Mutating a minibinder against CheD

The starting design is a 67-residue minibinder modelled against CheD, a probable chemoreceptor glutamine deamidase from Nitrospirota. All structures and binding outcomes here are computed, not measured in a laboratory.

Target sequence: MNIINVGVGDLAASIFPDILKTLLGSCVGVALYSPSDKVGGLIHIMLPKLTNGDMNRAKYANTGIPLLLSTLENGYGVDRSNLIAKIAGGANMFSFKKTAAPVFDIGTNNIAAVRYCLNHLEIPIVEEDVGANYGRRIEFYLESGKISIFGHNKQEVHI

Starting design: SNLTPEEEHDMLAQEDLLQILSVLEKPRKIVIVFSDPNVGRAFVEKISKLPYKVRVDGDEIEIERLN

Target residues carry the label CheD; all others are the binder's. On the first helix, E8 forms a salt bridge with CheD R137, M11 and L12 rest on CheD L23, and E15 and Q19 hydrogen-bond to CheD G25, S26, H44 and M46. The first strand pairs with the target backbone, V31, V33 and the following loop residue S35 bonding to CheD K97, S95 and M93. D16, I20 and F34 meet CheD F94, while I30 and I32 meet CheD F96. Each variant is made from the best design so far, the incumbent.

1. Would the L12V, E15N, R28G variant be preferred over the starting design? Result: No, the starting design is predicted to bind better and stays. V12 keeps CheD L23 but loses CheD G135. N15 retains only CheD V8, giving up hydrogen bonds to CheD G25 and H44. Position 28 has no steady contact either way, so the shorter helix side chains are the likelier cause.

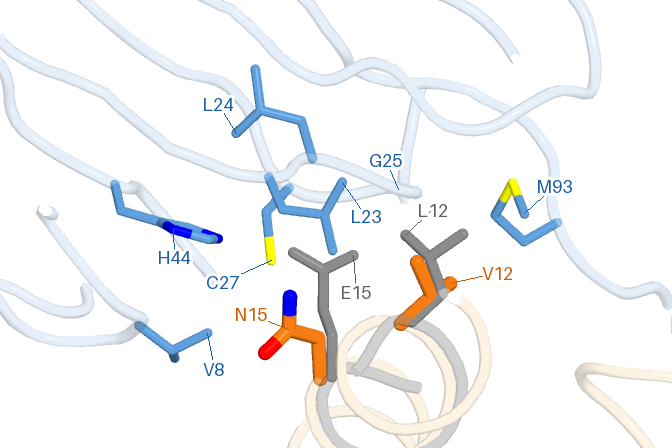
E15N and L12V near CheD V8, L23, G25 and H44, with old side chains gray, new ones orange and target residues blue. Each close-up shows one of several predicted models, with close polar atoms joined by dashes; the description keeps to bonds found in a majority of the models.

2. Is binding enhanced by the M11K, L12Y variant? Result: No, predicted binding is diminished. K11 loses methionine's contact with CheD L23, while Y12 still meets CheD L23 and G135. The binder shifts, separating Q19 from CheD S26 and I106 and breaking the S35 hydrogen bond to CheD N133. Either the new charge or the bulky ring could be responsible, and neither is kept.

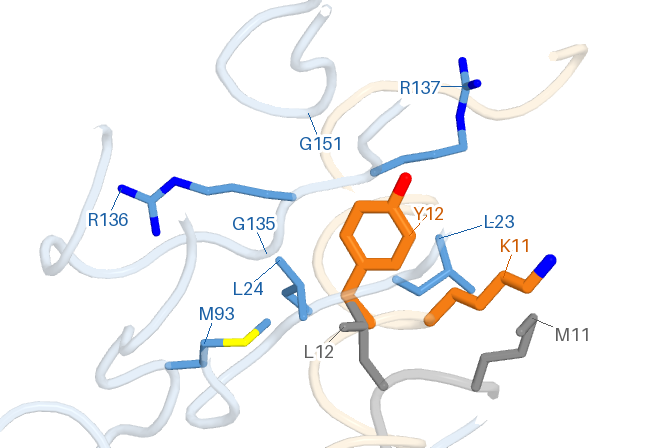
L12Y and M11K beside CheD L23, G135 and R137.

3. How would R28Y, I32M and D36S change engagement with the target? Result: They weaken modelled engagement and are dropped. Y28 only grazes CheD A100 and F104, M32 stays on CheD F96, and position 36 still lacks a steady partner. The binder moves, gaining contacts through H9 and L12, but E15 loses its hydrogen bond to CheD G25 and I30 leaves CheD F96. The exchange appears unfavorable.

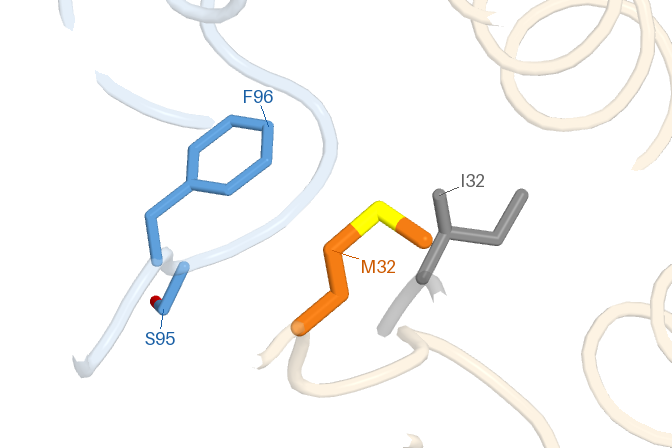
I32M beside CheD S95 and F96.

4. What is the binding consequence of the L12S, R28F, F34M variant? Result: Greatly reduced predicted binding, so the incumbent stands. The variant cannot be placed reliably, leaving its contacts unknown. L12 previously lay against CheD L23 and G135, and F34 against CheD F94, so disruption of two hydrophobic patches is a plausible explanation.

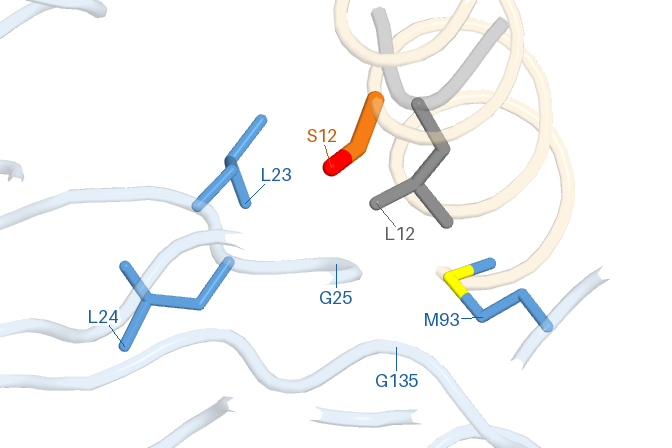
L12S with CheD L23, M93 and G135.

5. Would the D16S, S35A variant be preferred over the incumbent? Result: Yes, it is predicted to bind far better and becomes the incumbent. S16 still touches CheD F94. A35 keeps the backbone pairing with CheD M93 but loses serine's hydrogen bonds to CheD M93 and N133. Elsewhere, I20 and V23 gain CheD F96 and E25 bonds to CheD N52, while the E8 salt bridge lapses. Removing a charge beside an aromatic ring may help the helix settle, though the two mutations are not tested separately.

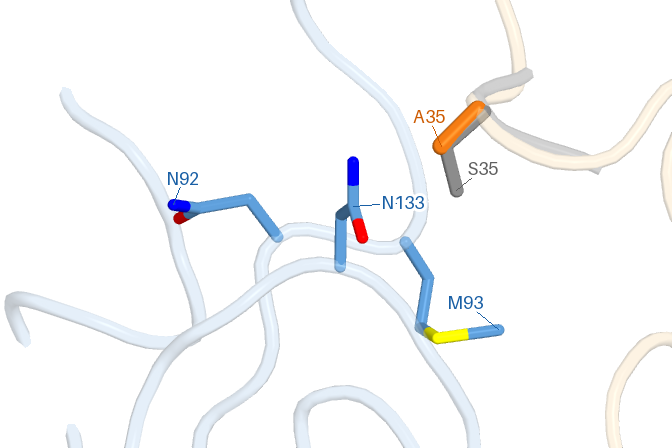
S35A beside CheD N92, M93 and N133.

6. Is binding enhanced by the S22F, E60D variant? Result: No, it is sharply diminished in the prediction, and both mutations are discarded. S22 only brushes CheD L47, whereas F22 presses against CheD M46 and L47. D60, on the third strand, preserves a salt bridge with CheD K97. The E8 salt bridge returns, but E25 loses CheD N52. These contacts do not explain so large a decline.

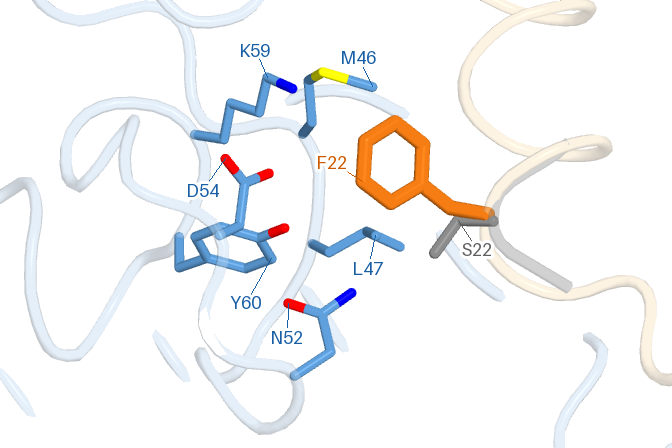
S22F near CheD M46, L47 and N52.

7. How would S22F, I32V and E60D change engagement? Result: They greatly weaken predicted engagement, and the incumbent stays. The added mutation trims I32, which touches CheD F94 and F96, but no dependable arrangement emerges to show the new contacts. Because the other two mutations already fare badly together, the loss cannot be pinned on I32V.

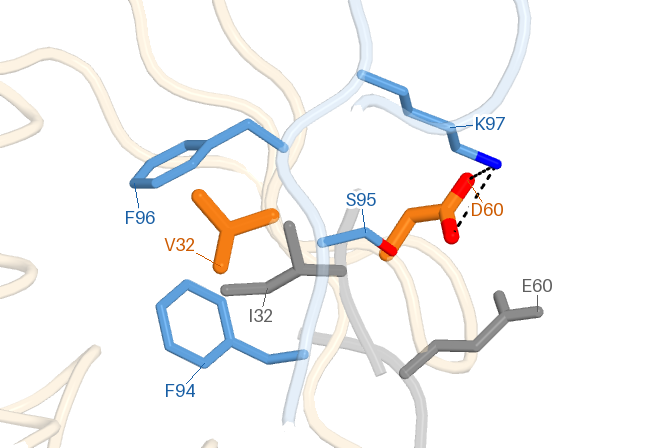
I32V and E60D with CheD F94, F96 and K97.

8. What does the M11E, P27V, I32V variant mean for binding? Result: Enhanced predicted binding, and all three mutations carry forward. E11 still lies on CheD L23, and loop position 27 has no steady contact before or after. V32 keeps CheD F96 but loses CheD F94. L18 gains CheD M46 as I20 leaves CheD F96. The contacts reveal no clear source for the improvement.

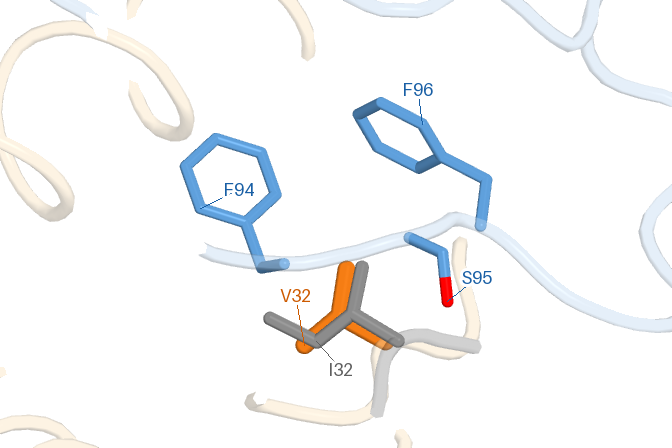
I32V beside CheD F94, S95 and F96.

9. Would the E8F, S16M variant be preferred over the incumbent? Result: No, the incumbent is predicted to bind far better. F8 keeps CheD L23 and adds CheD G135, but forfeits the salt bridge to CheD R137, which is present in this incumbent. M16 reaches CheD M93 as well as F94, while L12 loses CheD M93. The lost charge pair or crowding at position 16 might outweigh the added packing.

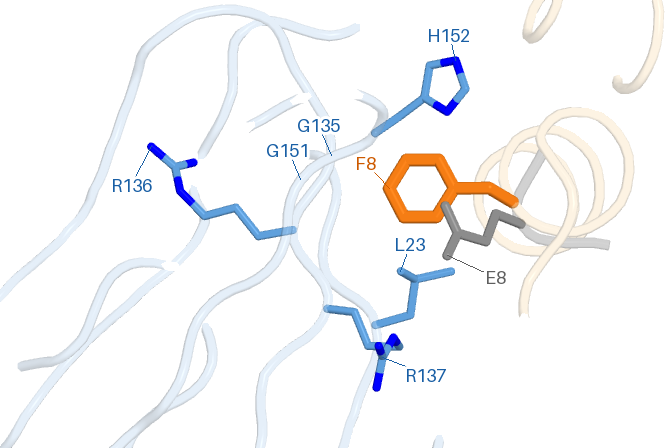
E8F near CheD L23, G135 and R137.

10. Is binding enhanced by the V27N, I30V, V33I variant? Result: No, computed binding is essentially unaltered, so the incumbent remains. N27 skims CheD P102, and V30 maintains the contact with CheD F96. I33 keeps its backbone bond to CheD S95 but loses packing against CheD K97, which pairs with E60. These conservative strand changes seem to preserve what matters.

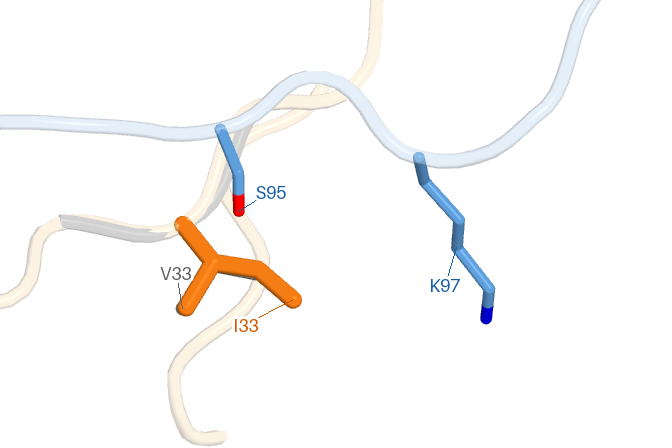
V33I beside CheD S95 and K97.

11. How would E8R and V27M change engagement? Result: They leave predicted engagement about the same and are not adopted. R8 stays on CheD L23 and trades the salt bridge with CheD R137 for a hydrogen bond to the CheD G135 backbone. M27 picks up CheD A101. Tolerance of this charge reversal suggests that the salt bridge is dispensable.

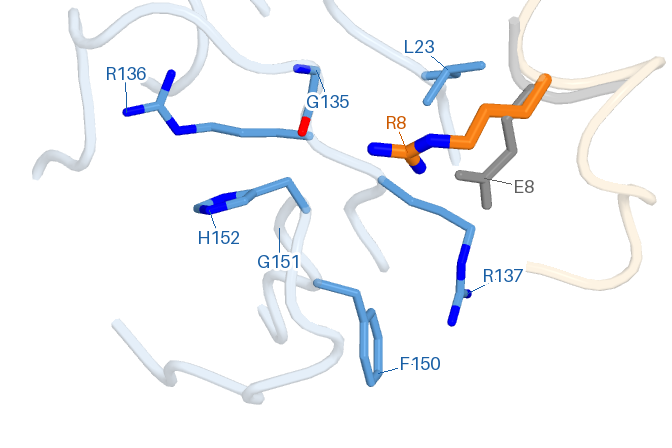
E8R near CheD L23, G135 and R137.

12. What is the binding consequence of the E11Y, E15D, V33W variant? Result: Much reduced predicted binding, and nothing is kept. Y11 adds CheD V8 and a hydrogen bond to the CheD L23 backbone, and W33 spreads across CheD S95, F96 and K97. The shorter D15 bonds only to CheD S26, losing CheD V8, G25, C27 and H44. A35 also loses its backbone pairing with CheD M93. Together with variant 1, this suggests that glutamate's reach matters at position 15, although the two new rings may contribute.

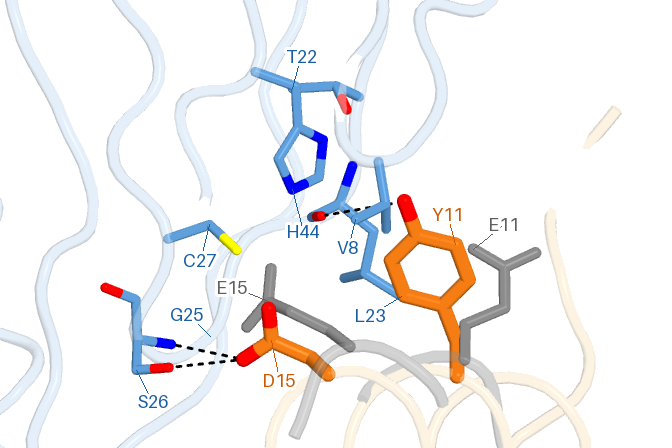
E15D and E11Y among CheD V8, L23, S26 and H44.

13. Would the E11A, I30L, A35V variant be preferred over the incumbent? Result: No; neither is predicted to bind better, so the incumbent holds. A11 nearly loses CheD L23, while L30 remains on CheD F96. V35 retains the backbone bond and adds packing against CheD M93 and N133. These positions may be tolerant, or small gains and losses may cancel.

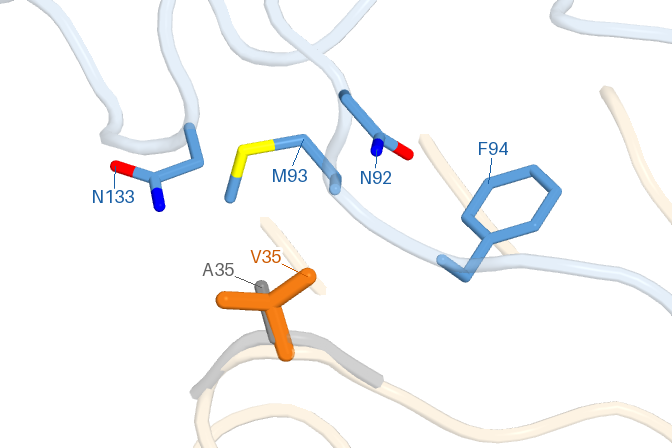
A35V beside CheD M93, F94 and N133.

14. Is binding enhanced by the S1H, N2E, V23A variant? Result: No, modelled binding is diminished, and the variant is set aside. The first two residues give up faint contacts around CheD R137, and H1 meets CheD I3. On the helix, A23 keeps CheD F96 but no longer reaches CheD F104. Poorer coverage of these rings is a reasonable explanation, though the terminal mutations cannot be excluded.

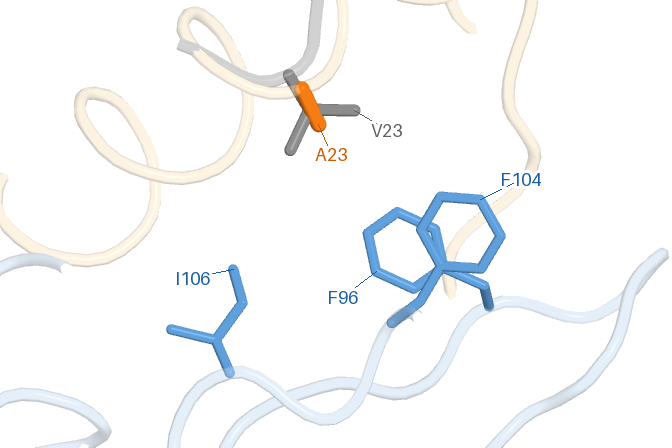
V23A near CheD F96, F104 and I106.

15. How would S22A, A35S and D57E change engagement? Result: Predicted engagement is essentially unchanged, and the incumbent is retained. Position 22 still just brushes CheD L47, and position 57 has no steady contact. S35 recovers its hydrogen bonds to CheD M93 and N133 without evident benefit. That this reversal is tolerated points indirectly to D16S as the main contributor in variant 5.

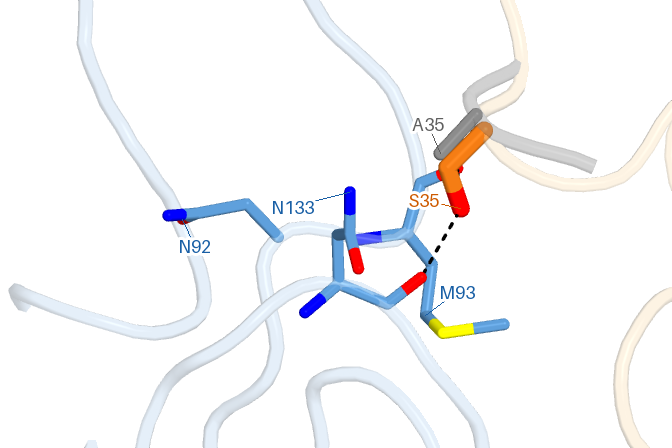
A35S beside CheD N92, M93 and N133.

16. What does the S1K, E8I variant mean for binding? Result: Practically unaltered predicted binding, with neither mutation kept. K1, like serine, hardly reaches CheD K21. I8 stays on CheD L23 without the salt bridge to CheD R137. The charge pair again looks optional, so the decline in variant 9 more likely reflects the ring at position 8 or methionine at 16.

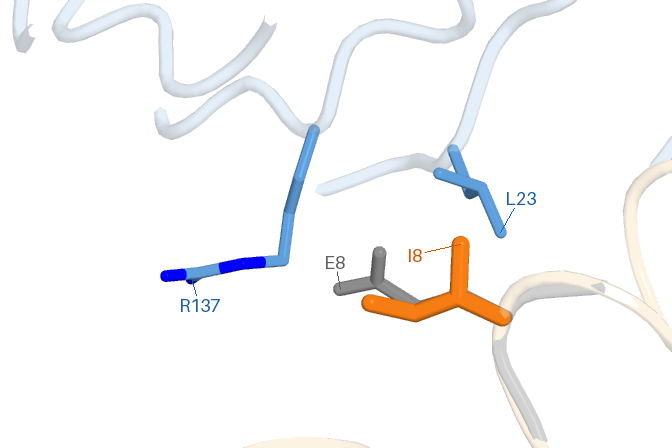
E8I beside CheD L23 and R137.

17. Would the E11R, V31I, V32H variant be preferred over the incumbent? Result: No, the incumbent is expected to bind far better and stays. The variant's placement is too uncertain to assign contacts. In the incumbent, E11 touches CheD L23, V31 pairs with CheD K97 and V32 rests on CheD F96. A polar histidine may suit that aromatic patch poorly, and a positive charge at 11 also accompanied the decline in variant 2.

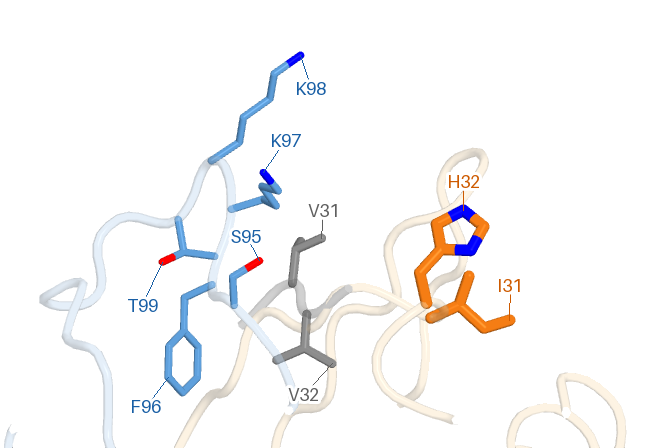
V31I and V32H near CheD S95, F96 and K97, with the variant laid onto the incumbent's pose.

The best design overall comes from variant 8. It carries M11E, D16S, P27V, I32V and S35A, has a confidently modelled interface, and is predicted to bind far better than the start.

Final design: SNLTPEEEHDELAQESLLQILSVLEKVRKIVVVFADPNVGRAFVEKISKLPYKVRVDGDEIEIERLN

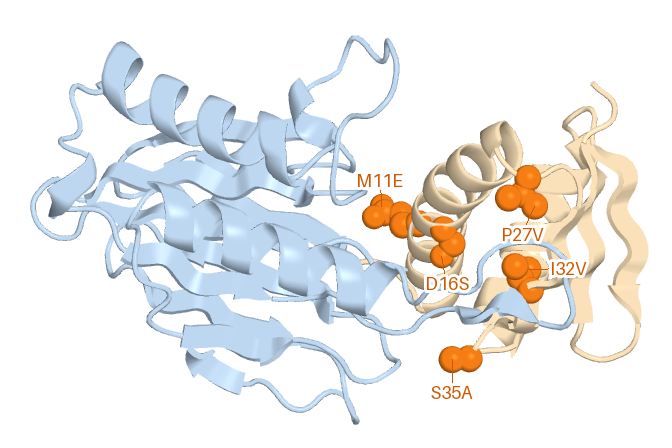
The final complex, with CheD pale blue, the binder pale orange and side chains that differ from the start as orange spheres.

The predictions favor a helix and a strand that together enclose CheD F94 and F96, although the preferences of individual positions are inferred from combined mutations. Positions 31, 33 and 35 supply backbone pairing with CheD K97, S95 and M93. Hydrophobic side chains at 20, 23, 30, 32 and 34 cover the rings, with serine at 16 beside CheD F94. Position 30 accepts isoleucine, valine or leucine, and position 35 accepts alanine, serine or valine.

Along the helix, the favored designs keep leucine at 12 against CheD L23, glutamate at 15 reaching CheD G25, S26 and H44, and the unmutated L18 and Q19 at CheD M46. A salt bridge from position 8 appears unnecessary. The predictions disfavor variants with shorter side chains at 12, 15 or 23, a positive charge at 11, methionine at 16, 32 or 34, or histidine at 32. They also disfavor the variants with new aromatic rings at positions such as 12, 22 and 33, even where those rings touch more of the target.